The binder covered a mostly helical face of the target, a helix-turn-helix domain-containing protein from Cyanobacteriota, along with the loops at its edge. Everything described here, structures and binding outcomes alike, was computed, and none of it was measured in an assay.

Target sequence: MAGVCKIEITETVPELKTLLNGQKTASGFQKIQALYLFKIGQVSTVKELAVTLGVNRITVQRWLRQYRKEGLSGLLQVKQSGGRKPAIPPAARDGLQKRLNDPDNGFQSYGEIQKWLKEEYDINASYKAVYSTVRYQLKGKLTKNK

Starting binder sequence: MSEEVRRLFEEAVEEMREAGFSDETAEIKLRFKLKKLEKSGRSEEEIMKFFELQIRFAKDFAQ

Computed backbone of the complex, before any changes:
Amino acid sequence: MAGVCKIEITETVPELKTLLNGQKTASGFQKIQALYLFKIGQVSTVKELAVTLGVNRITVQRWLRQYRKEGLSGLLQVKQSGGRKPAIPPAARDGLQKRLNDPDNGFQSYGEIQKWLKEEYDINASYKAVYSTVRYQLKGKLTKNK
Amino acid sequence: MSEEVRRLFEEAVEEMREAGFSDETAEIKLRFKLKKLEKSGRSEEEIMKFFELQIRFAKDFAQ
Repeated sequence: MAGVCKIEITETVPELKTLLNGQKTASGFQKIQALYLFKIGQVSTVKELAVTLGVNRITVQRWLRQYRKEGLSGLLQVKQSGGRKPAIPPAARDGLQKRLNDPDNGFQSYGEIQKWLKEEYDINASYKAVYSTVRYQLKGKLTKNK
Repeated sequence: MSEEVRRLFEEAVEEMREAGFSDETAEIKLRFKLKKLEKSGRSEEEIMKFFELQIRFAKDFAQ
């Protein structure tokens, strides 16, 4: 009784699975993962959820408070400001692909790509976004390191 | 990073892929989380438990 988190999750398991597949950020993914784990009964306490997700218990409590107050909108607040803002927009992605294919003008690190994106396209992409785009979405490699 | 942590990380990535997550979600998310956990000073045992629980999540999600 004590320690069991009482939260009413209105989304169904299939809806939560769809949401998980649609999360573009690690933060959004973890928040929906939290709801999913409670929904299927894999966890029943805030402490268990915090361990499962590798986050502080207070962070989990804040997420649940946001969810109770405003549902998914409250939990996923960041989506309001970035509704159509991909981390690396198509034009920048095309330019990045073209430069990765250029044998005379490669990149030696993902940090160089971050700097180039800021200077050429005014994009503040995180290291993670750059890494994922180059590694998994584009074809091409860093110039023999990193 | 210990061999056991690496094994669990790789297993977690593989289970996420089997569950239908993209490589971006499976590997990228877990790789950066591993780095974050290591920087936070968490013990090897805590990191191993985190990955064991991710494996459990992925297997359950695949059902």

The binder was a three-helix minibinder of 63 residues. At the start, its third helix lay along target L20, F29, Q33, Y36 and V51 to G54, while its second reached target F29 and G54. Below, target residues are labelled as such, and all others belong to the binder. Each variant was built on the reference, the best design up to that point.

The first variant, F to Y at position 32 with L to G at position 53, was predicted to strengthen the complex greatly. In the second helix, F32 had rested on target Y127, whereas Y32 had no steady partner. In the third, L53 had leaned on target V51 and T52, whereas G53 formed a backbone hydrogen bond with target Q42, as F57 now did too. Removing the side chain may have let the helix settle closer, though neither substitution was tested alone. This became the reference.

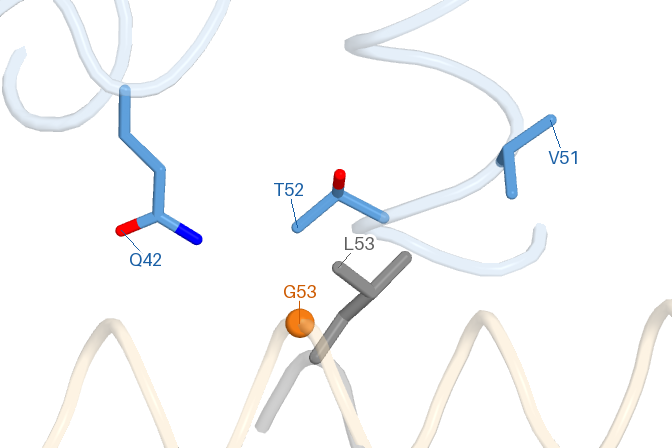
L to G at position 53 near target Q42, V51 and T52, with the old side chain gray, the new residue orange and target residues blue. These views use one predicted model apiece and draw its polar contacts as dashes; the text counts only contacts that most of the models share.

Relative to the reference, G to S at position 53, D to N at position 60 and F to E at position 61 made a far poorer predicted binder. The variant could not be placed reliably on the target. In the reference, D60 hydrogen-bonded to target Y36, and F61 lay against target K17, L20 and Y36. A charge on that largely nonpolar patch was one plausible cause.

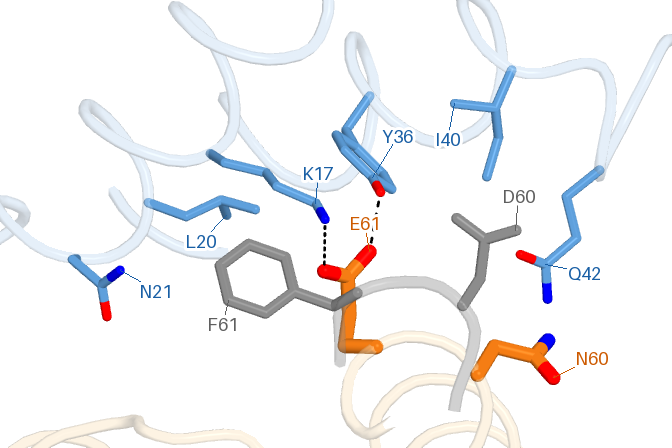
F to E at position 61 and D to N at position 60, with target K17, L20, Y36 and I40.

With F to L at position 50 and F to S at position 57, predicted binding weakened sharply, and no dependable bound structure emerged. F50 had covered target T52 to G54, while F57 had nestled among target L20, F29, Q33, Y36 and L37. A small, polar serine probably could not fill the space left by that ring.

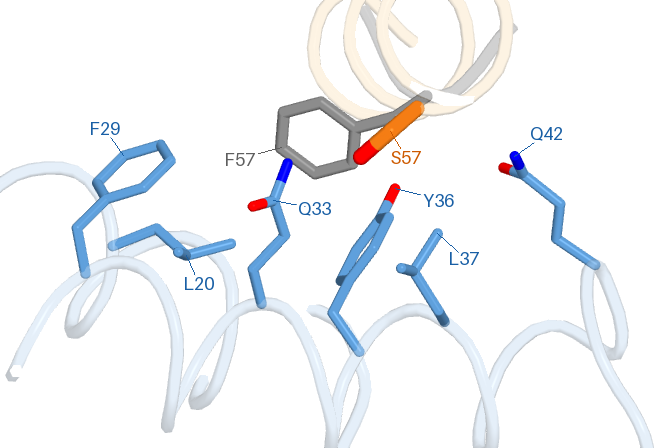
F to S at position 57, overlaid on the reference pose, among target L20, F29, Q33, Y36 and L37.

The effect of K to H at position 29 with F to M at position 61 was a drop in predicted binding. Position 29, in the second helix, traded target A26 for target F29. M61 kept the ring's neighbours but lost its backbone hydrogen bond to target K17. Flexible methionine may have fitted less snugly than a flat ring.

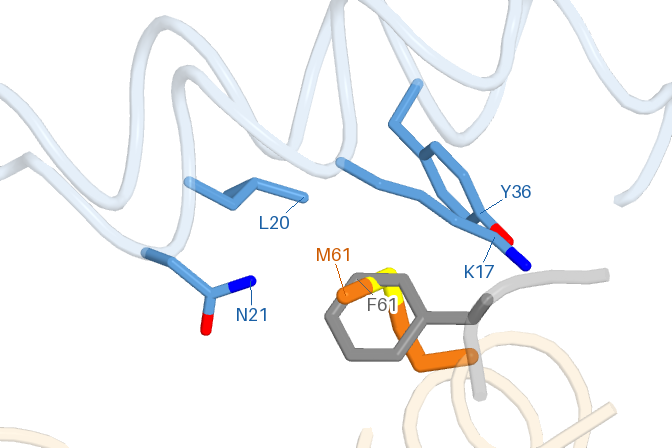
F to M at position 61 beside target K17, L20 and Y36.

K to N at position 29, K to R at position 36 and S to A at position 40 were together expected to strengthen the complex. N29 lay against target F29, and neighbouring I28 took over the contact with target A26. Positions 36 and 40 had no steady partners before or after, though alanine generally favors a helix more than serine does. The credit could not be divided, and all three substitutions entered the reference.

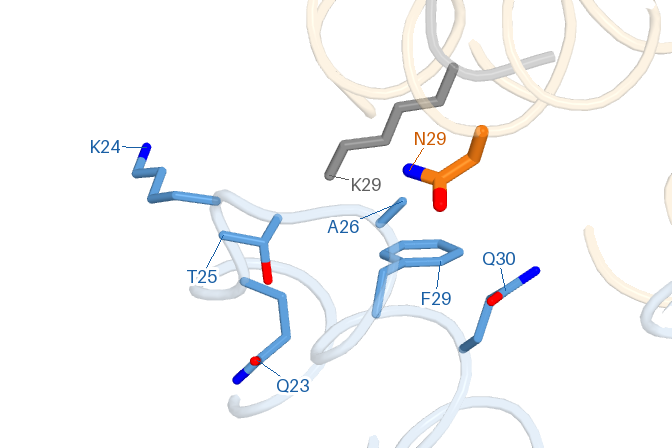
K to N at position 29 near target A26 and F29.

Compared with this reference, F to L at position 50 and F to I at position 61 gave a poorer predicted binder. L50 retained only target L53 from the loop-side patch that F50 had covered, and I61 no longer reached target L20. The hydrogen bond from K33 to the backbone of target G54 also went. Both replacements were hydrophobic, which suggested that size and shape mattered too.

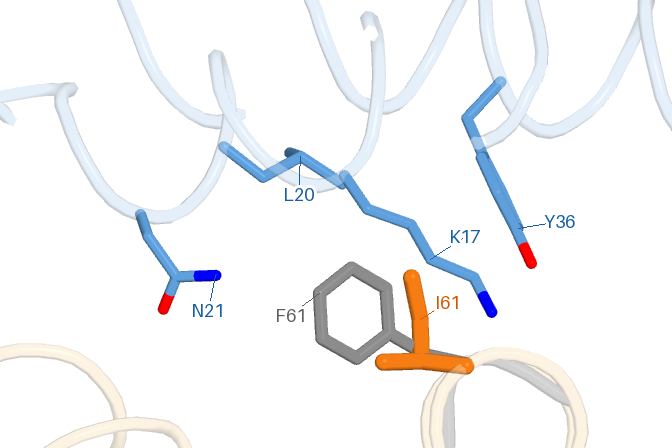
F to I at position 61 beside target K17, L20 and Y36.

With F to Y at position 50 and F to D at position 61, predicted binding fell steeply. The bound arrangement was too uncertain to read contacts from. Aspartate, like glutamate earlier, would have brought a charge to target L20 and Y36, although the hydroxyl added at position 50 could also have contributed.

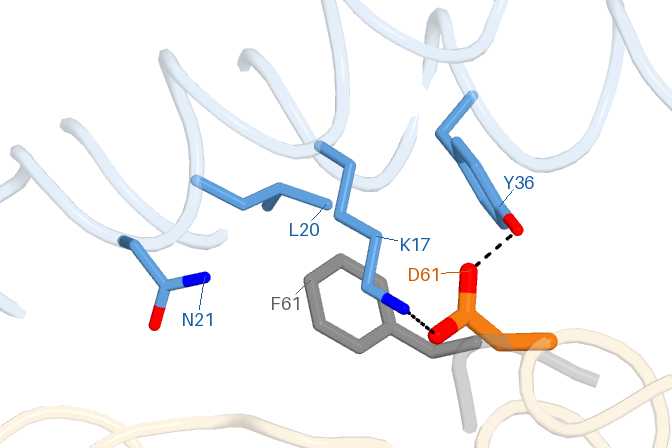
F to D at position 61 with target K17, L20 and Y36.

R to Y at position 42 with G to H at position 53 had a strongly negative effect on predicted binding. R42, in the loop before the third helix, had hydrogen-bonded to target N56, while Y42 merely grazed target G54 and V55. H53 pressed against target T52, and the backbone bonds from positions 53 and 57 to target Q42 vanished, as though the added bulk held the helix away.

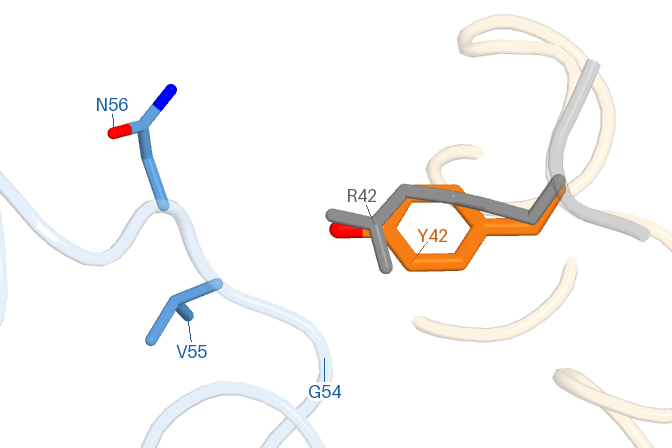
R to Y at position 42 near target G54, V55 and N56.

D to F at position 60 and Q to G at position 63 were expected to weaken the complex. F60 still touched target I40 but could not reproduce the aspartate's hydrogen bond to target Y36. At the binder's tip, G63 lost a backbone bond to target K17. The backbone link to target Q42 moved from G53 and F57 to R56, suggesting a shifted helix.

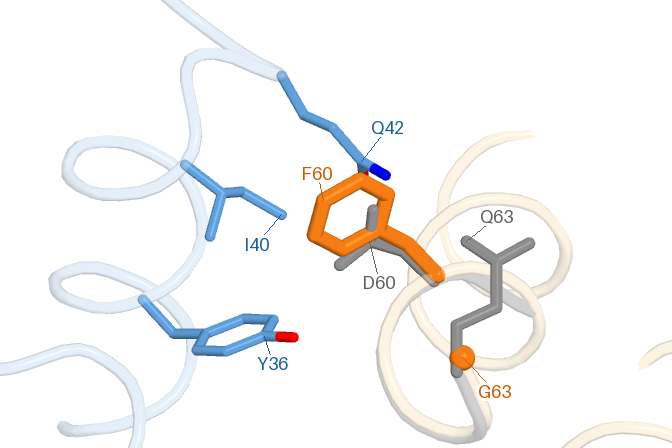
D to F at position 60 and Q to G at position 63, with the old binder overlaid on the new pose, near target Y36, I40 and Q42.

Relative to the reference, T to E at position 25 with F to M at position 61 produced a poorer predicted binder. T25 had sat against target F29, but the longer, charged E25 only skimmed it and target Q23. N29 also lost hold of that ring. M61 again lacked the backbone bond to target K17, although its own cost was never isolated.

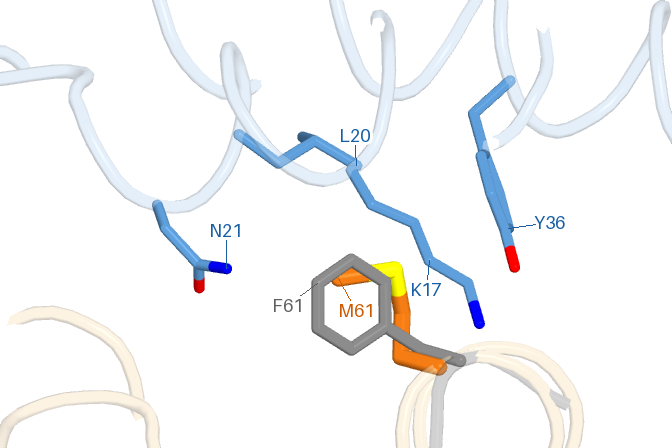
F to M at position 61 next to target K17, L20 and Y36.

With K to A at position 49, F to I at position 57 and F to Y at position 61, predicted binding dropped heavily. A49 gave up the lysine's contact with target V51, and I57 kept only target L37 from the ring's broad set of partners. Y61 gained a hydrogen bond to target Q33, which apparently did not make up for the lost packing.

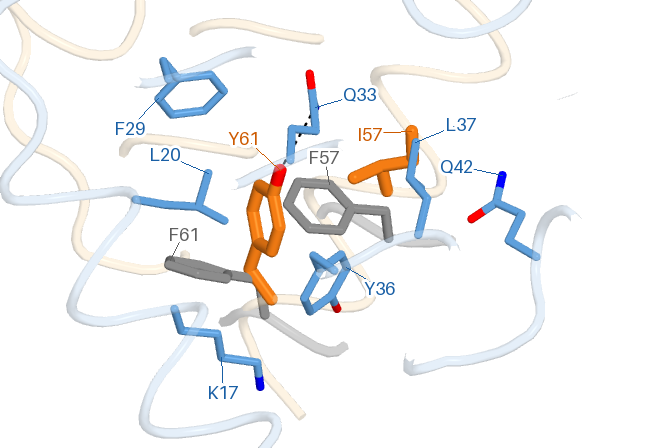
F to I at position 57 and F to Y at position 61 among target L20, F29, Q33, Y36 and L37.

The combined effect of F to R at position 50, F to Y at position 57 and F to L at position 61 was a large predicted loss. No trustworthy placement on the target was found. These substitutions added charge, added a hydroxyl and removed a ring along the same face of the third helix, so none could be singled out.

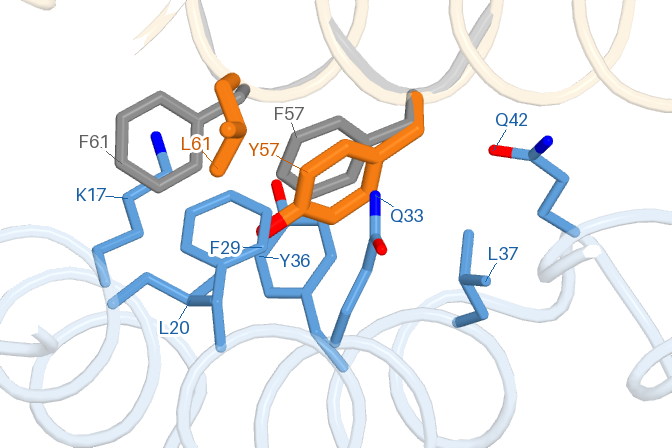
F to Y at position 57 and F to L at position 61, overlaid on the reference pose, near target L20, F29 and Y36.

K to M at position 33 and F to A at position 50 were predicted to loosen the complex. M33 touched target L53 but had no amino group to donate a hydrogen bond to the backbone of target G54. A50 only brushed target V51 and T52, and R42 lost its bond to target N56. The grip on this loop appeared to suffer from several sides.

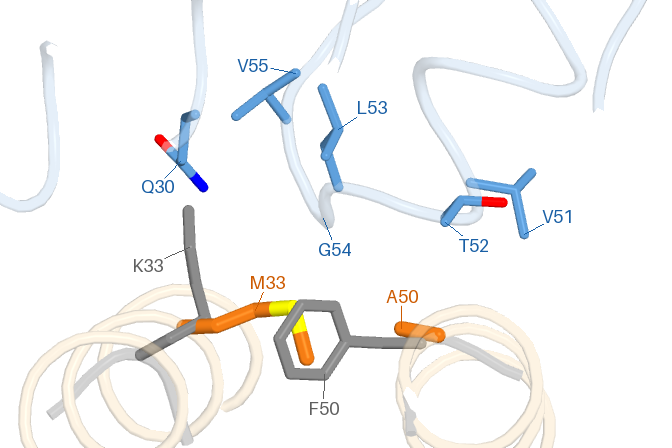
K to M at position 33 and F to A at position 50 along target V51 to V55.

Against the reference, M to W at position 16 and K to R at position 39 made a better predicted binder. In the first helix, M16 had scarcely reached target F29, whereas the broad W16 ring lay against it. R39 made glancing contact with target E119, where K39 had had no steady partner. Added aromatic packing and favorable charge were both possible explanations. Although Q63 lost its backbone bond to target K17, both substitutions were carried forward.

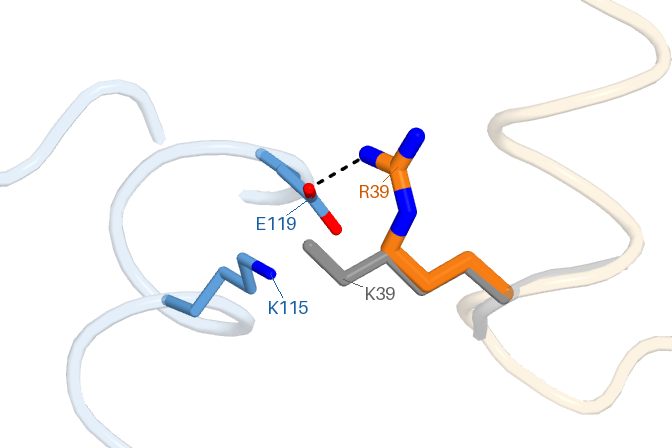
K to R at position 39, with the old binder overlaid on the new pose, near target K115 and E119.

With N to Y at position 29 and F to Y at position 57, predicted binding weakened greatly. Y29 spread across target A26, F29 and Q30, while T25 lost target F29. Y57 kept most of the phenylalanine's partners but not target L20. Its hydroxyl may have suited that nonpolar spot badly, or Y29 may have crowded the second helix. New contacts were no guarantee of a gain.

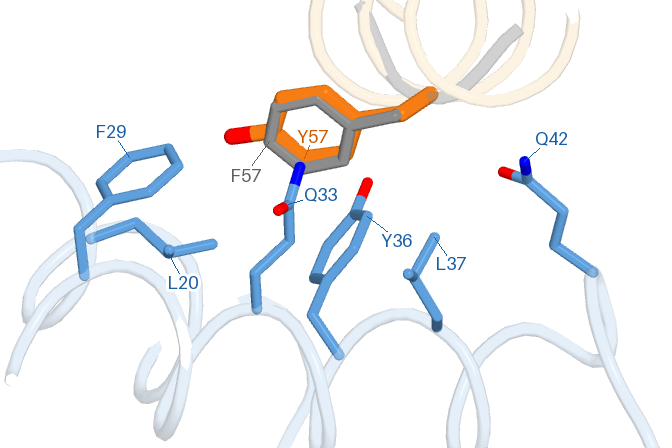
F to Y at position 57 among target L20, F29, Q33, Y36 and L37.

T to S at position 25, K to R at position 33 and L to H at position 37 had the effect of sharply reducing predicted binding. Lacking threonine's methyl group, S25 hardly met target F29. R33 exchanged the bond to target G54 for bonds to target Q30, Q33 and the backbone of target L53. H37 stayed on target G54 but was more polar than leucine. The contacts did not explain so large a loss.

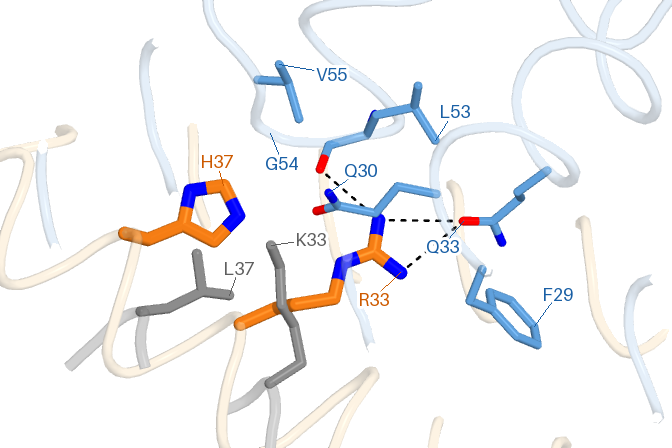
K to R at position 33 and L to H at position 37 near target Q30, Q33, L53 and G54.

F to L at position 21 and G to A at position 53 were expected to weaken the complex greatly. In the loop after the first helix, F21 had lain on target F29, which L21 only grazed. A53 kept its backbone bond to target Q42 and touched target T52, but F57 lost its own bond to target Q42. Even a methyl group may have been too much here, though the lost ring could equally have been responsible.

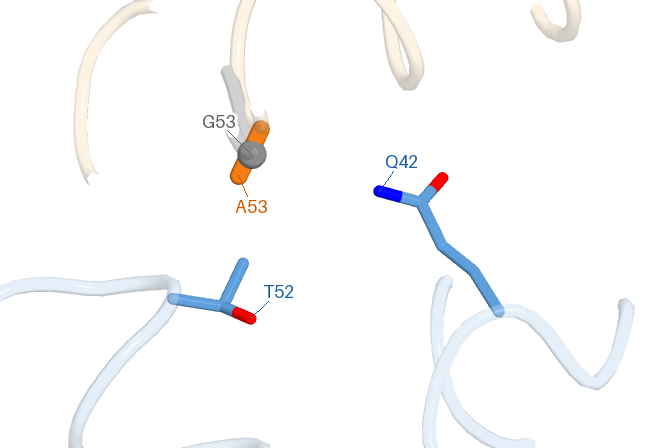
G to A at position 53 between target Q42 and T52.

The best design overall carried W16, N29, Y32, R36, R39, A40 and G53. It was predicted to bind far better than the starting binder, with a confidently modelled interface.

Final binder sequence: MSEEVRRLFEEAVEEWREAGFSDETAEINLRYKLKRLERAGRSEEEIMKFFEGQIRFAKDFAQ

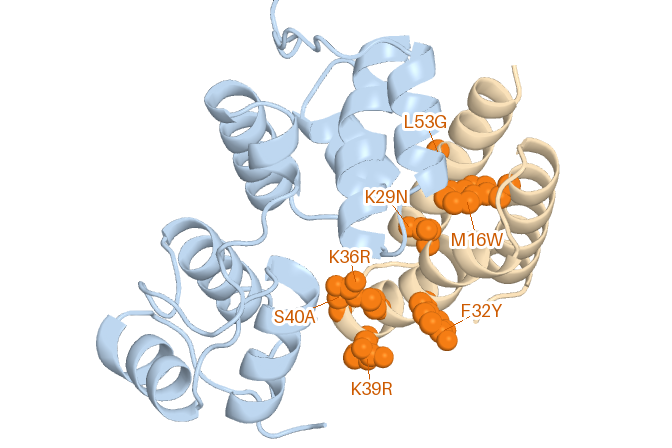
The whole final complex, with the target pale blue, the binder pale orange and side chains that differ from the start as orange spheres.

The predictions favored phenylalanine at positions 57 and 61, against the patch around target L20 and Y36, and at position 50, against target L53. They favored glycine at position 53, where the helix backbone approached target Q42. Target F29 was best surrounded by W16, F21, T25 and N29. Polar support came from K33 bonding to the backbone of target G54 and Q54 bonding to target Q33 and T52, while D60 lay beside target I40. In the final model, R36 met target E119 and R42 formed a salt bridge with target E120.

Since substitutions always came in groups, these preferences remained inferences. The predictions argued against charged or smaller residues in place of the third helix's phenylalanines, and even against tyrosine there. They also disfavored any side chain tried at position 53, and giving up the lysine at position 33.